Nanobody variants against a bacterial putative pterin-4-alpha-carbinolamine dehydratase

An aspartate on a helix of the target marked the site, drawing contacts from the binder's framework, CDR1 and CDR3 at once. The target was a putative pterin-4-alpha-carbinolamine dehydratase from bacteria, and the binder was a nanobody (VHH) of 123 residues. All structures and binding effects described here were computed, not measured.

Target sequence: MAVLSEKEIKEKLKHLEGWQLKGNEIYKTYKHKTFKDAIAFVNTVSDLAEEANHHPDFLIQYNKVTLTLSTHSQGGVTDNDITLAKKIDKAK

Starting nanobody: EVQLVESGGGLVQPGGSLRLSCAASGFNSFYYTVIGWVRRAPGKGEELVAYIRVWSGETWYADSVKGRFTISADISKNTAYLQMNSLRVEDTAVYYCARAAFATRDVDRYLYWGQGTLVTVSS

Predicted structure:
């Protein structure tokens, strides 16, 4: 699994809503109506991450969930990150 | 691993009743999920007939089944149910239990699916 160039990442992110590149990571913040809705989202993403054996960083700020994806073993963003981001978008 | 296992299908006469069960396992949380029932009739596409948002109790029903079908969930058993009353021949289909992260009528948003259970309504 190869680290994607900035150009490749930006091209792939055109097909995703709201995912942004920052350094060697991509991230997106999801806002929910209630805390319970945010927790429901986190639990679903947890199951997706376990299935993919690829896990985002979670930042939970009340009704906002920020997910950050990177392939730490490779030092950057790979297709694994893009694929999981696509699956996560279907959960919102 | 996340699994949904349907049961309760079978042959029933028009006007009869069946109760379908959907046993969930491997979920990080059954409480924080949405369960839907989708049916696929012969030669037809997928139709979401009902969903329940387990943590709130919010339900929705397709017009084709409203008043006849009731979806429910028993959190202590990690199981959802579809009570189907006043069955009609056109209800004949394979019924799938499916999971989404939020209340939605969009079948493409249901990320995990069971294997299905056949309901045949025939005299």
């Amino acid at each position: 699994m190869a680290v994607l160039s900035e150009k490749e990442i930006k091209e792939k992110l055109k097909h995703l809503e709201g995912w942004q590149l920052k350094g060697n990571e991509i991230y997106k913040t999801y806002k929910h109506k209630t805390f319970k809705d945010a927790i429901a989202f986190v639990n679903t993403v947890s199951d997706l991450a376990e299935e993919a054996n690829h896990h985002p960083d979670f930042l939970i700020q009340y009704n906002k969930v920020t997910l950050t994806l990177s392939t730490h073993s490779q030092g950057g963003v790979t297709d694994n990150d893009i694929t999981l981001a696509k699956k996560i978008d279907k959960a919102k | 691993e996340v699994q949904l296992v349907e049961s309760g299908g079978g042959l029933v006469q028009p006007g009869g009743s069946l109760r379908l069960s959907c046993a969930a396992s491997g979920f990080n949380s059954f409480y924080y999920t949405v369960i839907g029932w989708v049916r696929r009739a012969p030669g037809k596409g997928e139709e979401l007939v009902a969903y329940i948002r387990v943590w709130s109790g919010e339900t929705w029903y397709a017009d084709s089944v409203k008043g006849r079908f009731t979806i429910s969930a028993d959190i202590s058993k990690n199981t959802a149910y579809l009570q189907m009353n006043s069955l009609r021949v056109e209800d004949t289909a394979v019924y799938y239990c499916a999971r989404a992260a939020f209340a939605t009528r969009d079948v493409d948003r249901y990320l995990y699916w069971g294997q299905g259970t056949l309901v045949t309504v025939s005299s």

Residues were numbered sequentially along each chain, not by an antibody scheme, making that aspartate Asp47. In the starting design, CDR1 and CDR2 lay along the target helix from Lys36 to Asp47. CDR3 covered target Thr44 to Glu51 and the end of the chain, Lys90 to Lys92. Each mutation was made on the best design so far, initially the starting nanobody, and compared with it.

Trial 1. When Tyr32Phe was introduced into CDR1, the predicted complex was about as tight as before. The tyrosine had rested against target Lys36, Ile39, Ala40 and Asn43. The phenylalanine could not be placed reliably, but it retained the ring, so the tie suggested that the hydroxyl added little. Tyr32 stayed.

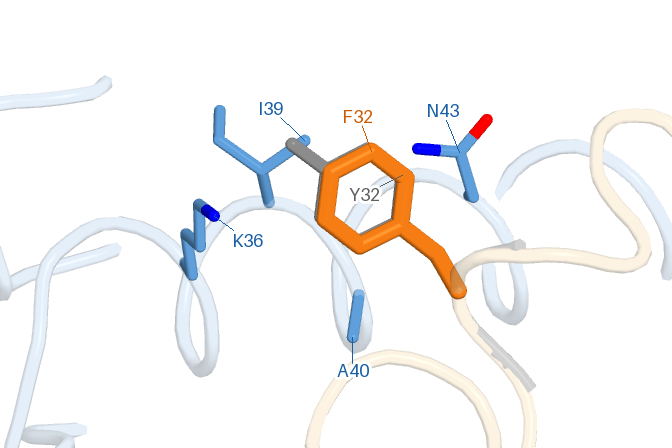
Tyr32Phe, with the old side chain in gray, the new one in orange, and target Lys36, Ile39, Ala40 and Asn43 in blue. Throughout, dashed lines are the polar contacts of just the one model drawn; the discussion ignores those that don't recur across predictions.

Trial 2. The CDR3 variant Leu111His, modelled in complex with the target, was seemingly a weaker binder. Leucine had packed against target Leu48, Lys90 and Ala91, while the histidine's position was uncertain. A polar imidazole probably suited this largely aliphatic patch less well, and Leu111 was retained.

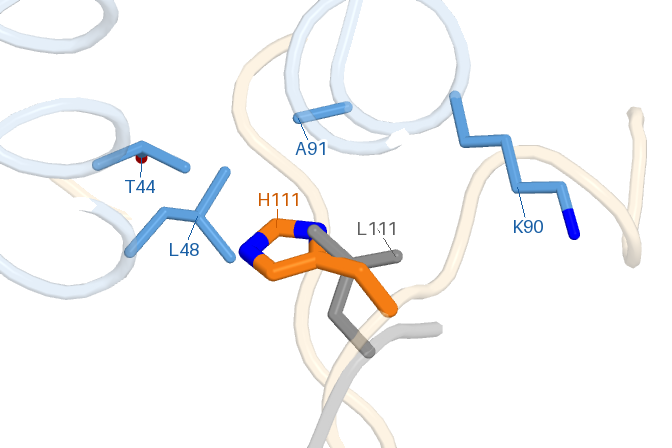
Leu111His beside target Thr44, Leu48, Lys90 and Ala91.

Trial 3. Relative to the best design so far, Asn28Tyr in CDR1 was predicted to disfavor complex formation. Asparagine had made a hydrogen bond to target Asn43 and a backbone hydrogen bond to Asp47. No dependable geometry emerged for the tyrosine, whose ring may have been too bulky so close to the helix. The mutation was dropped.

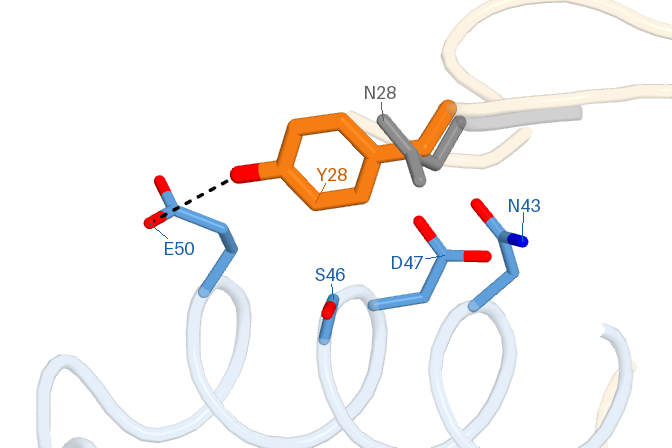
Asn28Tyr with target Asn43, Ser46, Asp47 and Glu50.

Trial 4. For Phe27Arg in CDR1, the computed change in binding was a decrease. Phenylalanine had only grazed target Asp47, and the arginine's placement was unresolved, so the contacts did not explain the loss. Adding a positive charge near an acidic residue was not enough to help, and Phe27 stayed.

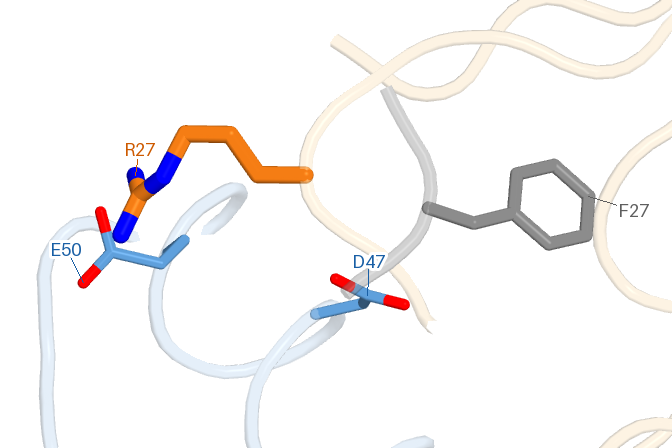
Phe27Arg, laid onto the earlier design's pose, near target Asp47 and Glu50.

Trial 5. With Tyr112Thr in place in CDR3, the binder was predicted to roughly match the best design so far. Tyrosine had leaned on target Leu48 and hydrogen-bonded to Glu51. Threonine also offered a hydroxyl, though with far less reach, and without a trustworthy pose it was unclear how it compensated. Tyr112 was kept.

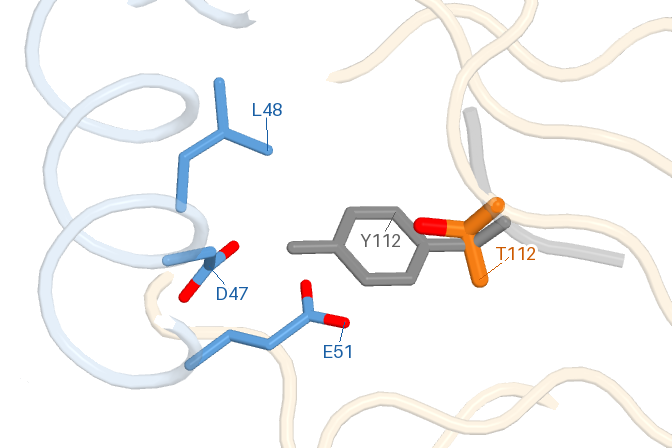
Tyr112Thr alongside target Asp47, Leu48 and Glu51.

Trial 6. When Tyr32Gln was introduced, the modelled complex was weaker. The mutation removed the CDR1 ring that had covered target Lys36, Ile39, Ala40 and Asn43, and the glutamine's contacts could not be assigned. Since phenylalanine had been tolerated, this patch appeared to prefer a broad nonpolar face to a flexible amide. The starting design remained the best so far.

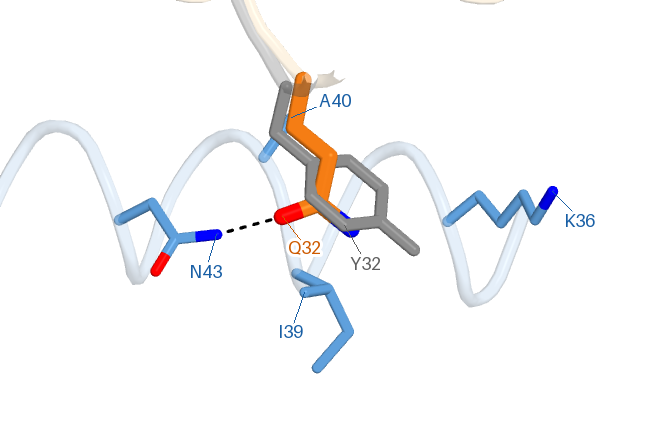
Tyr32Gln with target Lys36, Ile39, Ala40 and Asn43.

Trial 7. The Asn28Thr variant, modelled on the target, was seemingly a stronger binder. Threonine kept the backbone hydrogen bond to target Asp47 and exchanged the bond to Asn43 for a side-chain bond to Asp47. A short hydroxyl donor paired with a carboxylate plausibly held CDR1 more snugly against the helix. The mutation was carried forward.

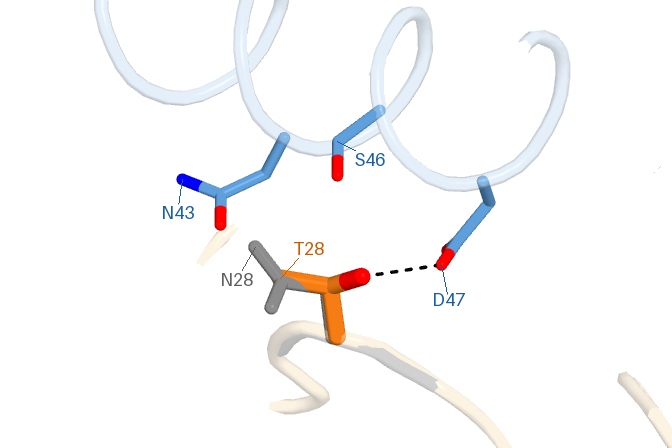
Asn28Thr beside target Asn43, Ser46 and Asp47.

Trial 8. Relative to the best design so far, now carrying Thr28, Tyr112Ile was predicted to disfavor complex formation strongly. Isoleucine had no well-defined pose, and its side chain could not reproduce the tyrosine's hydrogen bond to target Glu51. Hydrocarbon alone near target Leu48 seemed insufficient, and the mutation was set aside.

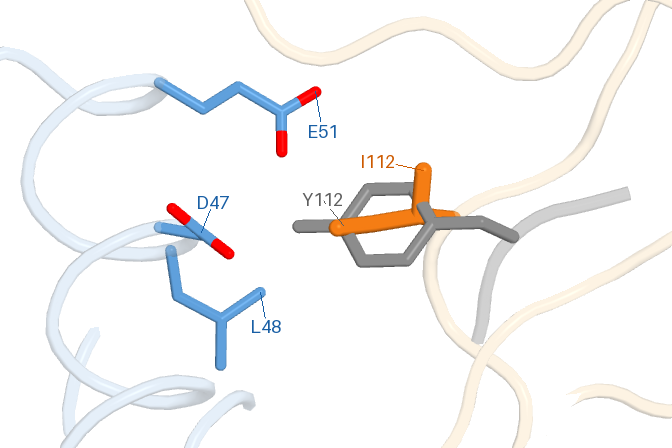
Tyr112Ile with target Asp47, Leu48 and Glu51.

Trial 9. For Trp55Leu in CDR2, the computed change in binding was a large decrease. The indole had spread over target Lys36, Asp37 and Ala40. Leucine was not placed with any certainty, but it was probably too small to cover the same surface, despite being hydrophobic. Trp55 stayed.

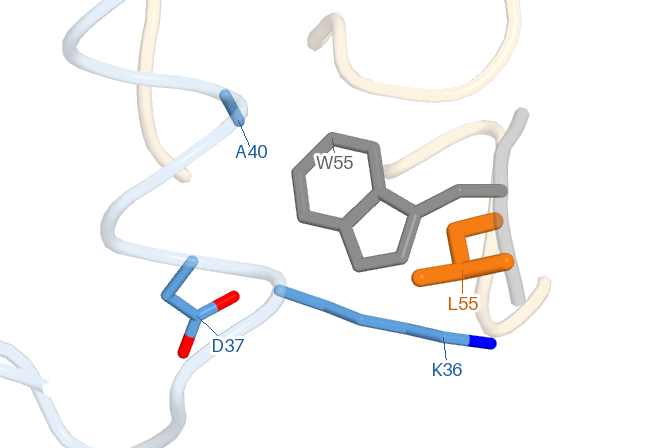
Trp55Leu near target Lys36, Asp37 and Ala40.

Trial 10. With Trp55Gln in place, the binder was predicted to fall far short of the best design so far. Glutamine, whose position remained doubtful, could donate a hydrogen bond as tryptophan could, but had no ring to lay over target Lys36, Asp37 and Ala40. Both replacements thus pointed to a need for a large, flat side chain, and Trp55 was again kept.

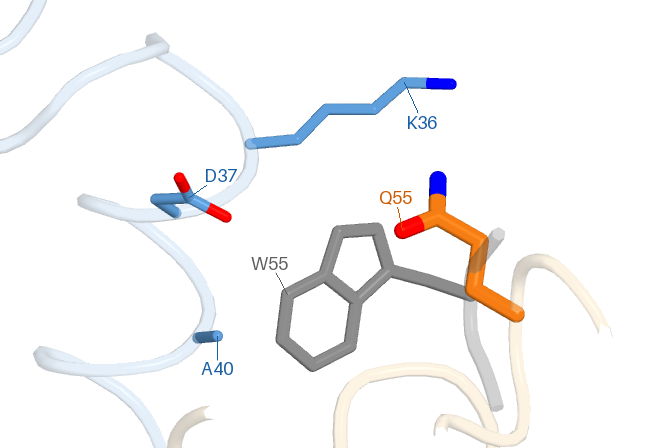
Trp55Gln with target Lys36, Asp37 and Ala40.

Trial 11. When Tyr32Phe was introduced again, this time alongside Thr28, the predicted complex was essentially no different. Here the phenylalanine was well placed and touched the same target residues as tyrosine: Lys36, Ile39, Ala40 and Asn43. This supported the inference that the ring did the work. The mutation was not adopted.

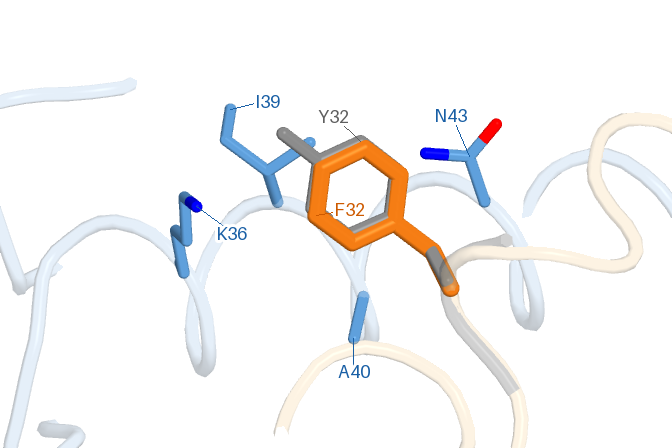
Tyr32Phe beside target Lys36, Ile39, Ala40 and Asn43.

Trial 12. The Tyr112Leu variant, modelled in the complex, was seemingly a much weaker binder, so Tyr112 stayed. Leucine gave no reliable pose to compare with the tyrosine's hold on target Leu48 and Glu51. Both aliphatic replacements had fared badly while threonine had tied, hinting that a hydroxyl mattered here. Threonine, however, had been tested before Thr28 was adopted, which limited the comparison.

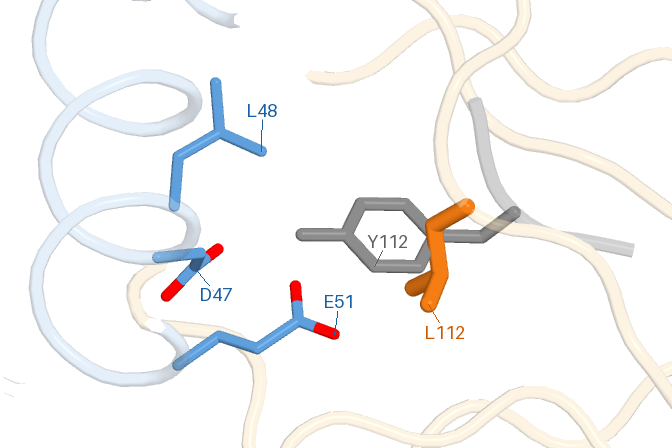
Tyr112Leu near target Asp47, Leu48 and Glu51.

Trial 13. Relative to the best design so far, Thr28His seemed in the model to disfavor complex formation sharply. Threonine had engaged target Asp47 through both backbone and side chain, whereas the histidine's arrangement was unsettled. As with tyrosine at this position, a ring probably crowded a spot suited to a small polar residue. Thr28 was retained.

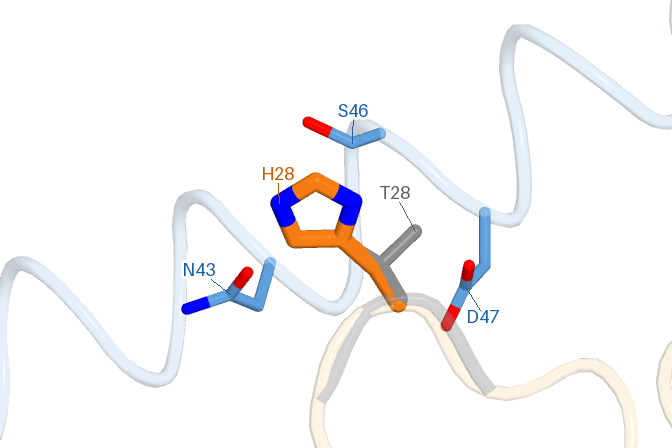
Thr28His with target Asn43, Ser46 and Asp47.

Trial 14. For Phe102Leu in CDR3, the computed change in binding was an increase. Phenylalanine had lain against target Ala91 and Lys92, while leucine met Asp37 on the helix instead. A salt bridge from binder Arg53 to target Asp37 was lost as well. Leucine may have fitted the space more easily, although these contacts did not clearly account for the gain. Leu102 was carried forward with Thr28.

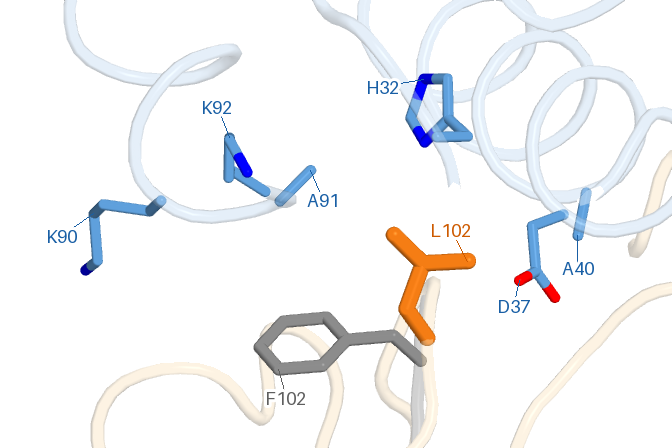
Phe102Leu among target His32, Asp37, Ala40, Lys90, Ala91 and Lys92.

Trial 15. With Arg99Ser in place in CDR3, the binder was predicted to underperform the best design so far. Arginine had hydrogen-bonded to target Thr44 and formed a salt bridge with Asp47. Serine, probably too short to reach, made no lasting contact. New contacts from binder Leu102 and Arg109 to target Lys92, and from binder Tyr112 to target Asp47, apparently did not make up the loss. The mutation was dropped.

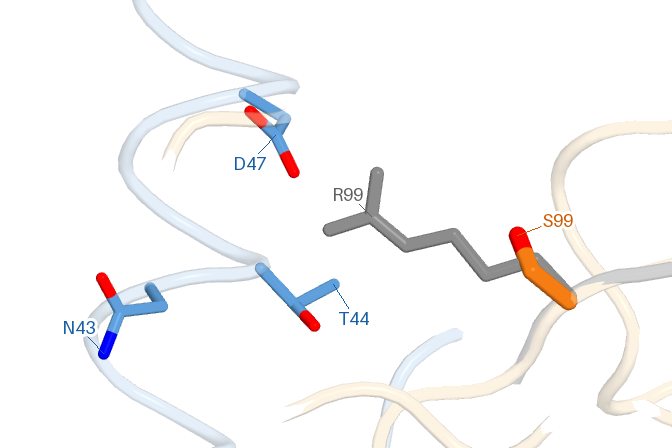
Arg99Ser beside target Asn43, Thr44 and Asp47.

Trial 16. When Arg99Gln was introduced, the predicted complex was tighter. Glutamine gave up the salt bridge to target Asp47 but kept the hydrogen bond to Thr44. Binder Tyr112 gained packing against target Asp47 and a hydrogen bond to its backbone, while packing on target Asn43 passed from binder Tyr32 to Thr28. Taken with the serine result, this suggested that reaching Thr44 mattered more than charge, and that a smaller amide let its neighbors settle closer. Gln99 was carried forward.

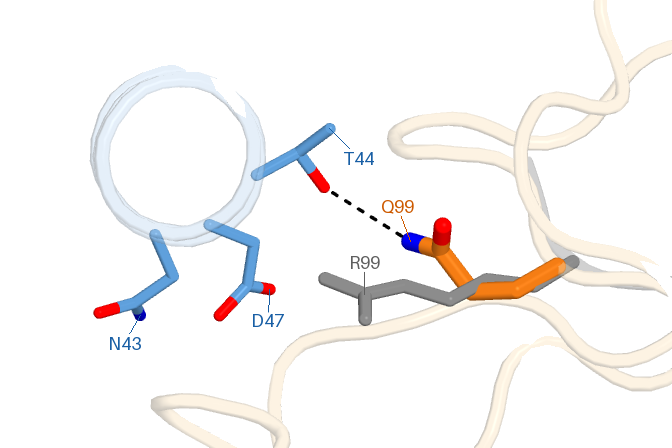
Arg99Gln with target Asn43, Thr44 and Asp47.

Trial 17. The Leu102Arg variant, modelled with the target, was seemingly no different as a binder. Arginine left the leucine's contact with target Asp37 and lay against Lys92. The tie suggested that this CDR3 position did not strictly require a hydrophobic residue. Leu102 stayed.

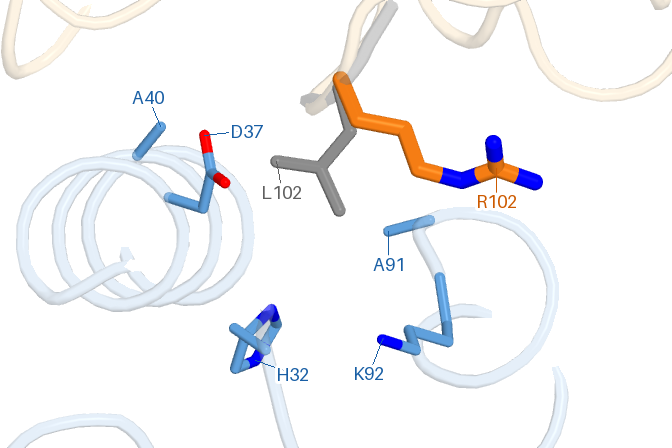
Leu102Arg among target His32, Asp37, Ala40, Ala91 and Lys92.

Trial 18. Relative to the best design so far, Leu111Tyr was predicted to disfavor complex formation. Tyrosine still touched target Leu48 and Ala91 but no longer Lys90. Binder Ala101 also lost its packing on target Ala91, and binder Tyr112 its hydrogen bond to target Glu51. The larger ring probably displaced its CDR3 neighbors, and Leu111 was kept.

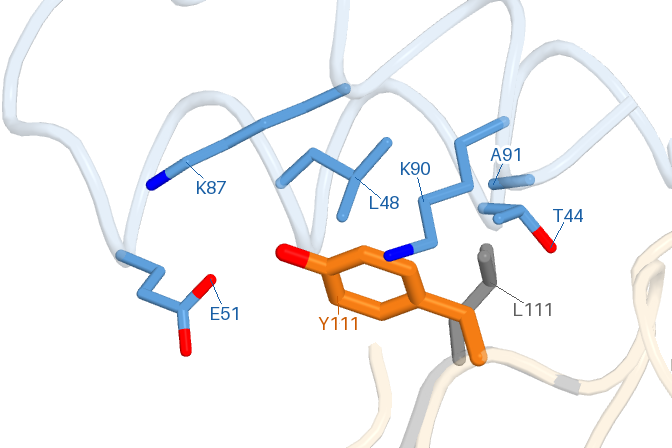
Leu111Tyr with target Thr44, Leu48, Glu51, Lys87, Lys90 and Ala91.

Trial 19. For Leu102Ile, the computed change in binding was a decrease. Isoleucine contacted target Lys92 in place of Asp37, and binder Ala101 gained a contact with target Phe41. The switch alone did not explain the loss, because arginine had made it without cost. Branching next to the backbone may have suited the loop poorly. The mutation was not kept.

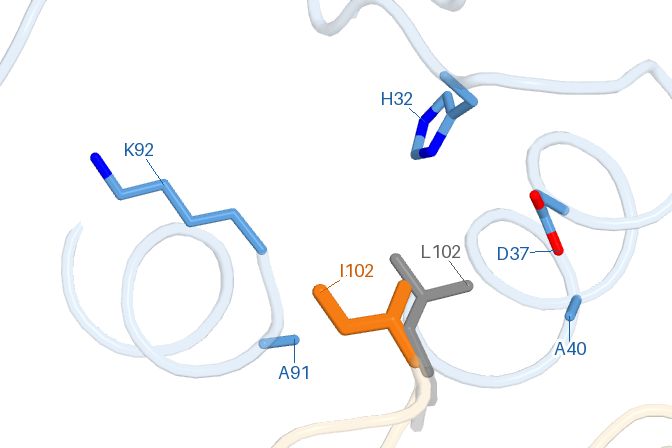
Leu102Ile among target His32, Asp37, Ala40, Ala91 and Lys92.

The best design overall came from trial 16 and carried Asn28Thr, Arg99Gln and Phe102Leu. It was predicted to bind far better than the starting nanobody, and its interface was modelled with confidence.

Final nanobody: EVQLVESGGGLVQPGGSLRLSCAASGFTSFYYTVIGWVRRAPGKGEELVAYIRVWSGETWYADSVKGRFTISADISKNTAYLQMNSLRVEDTAVYYCAQAALATRDVDRYLYWGQGTLVTVSS

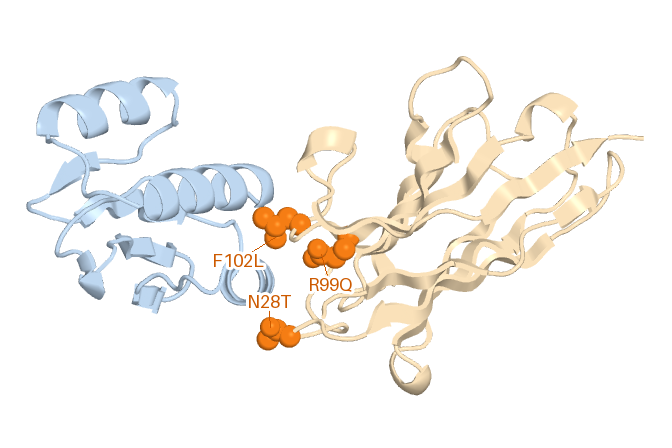
The whole final complex, with the target in pale blue, the binder in pale orange, and the side chains from Asn28Thr, Arg99Gln and Phe102Leu as orange spheres.

Taken together, the predictions favored aromatic cover over target Lys36 to Ala40, supplied by tryptophan at binder position 55 and tyrosine or phenylalanine at 32. Further along the helix they favored neutral hydrogen-bonding side chains of suitable length: a short threonine at 28 for target Ser46 and Asp47, and a longer glutamine at 99 for target Thr44. Leucine at 111 suited the patch of target Leu48, Lys90 and Ala91, and tyrosine at 112 combined packing on target Leu48 with a bond to Glu51. At binder position 102, leucine and arginine did about equally well.

The predictions argued against rings at binder positions 28 and 111, leucine or glutamine at 55, glutamine at 32, arginine at 27, purely aliphatic residues at 112, and phenylalanine or isoleucine at 102. At 99 they disfavored a side chain too short to reach the target, but did not require a salt bridge to Asp47.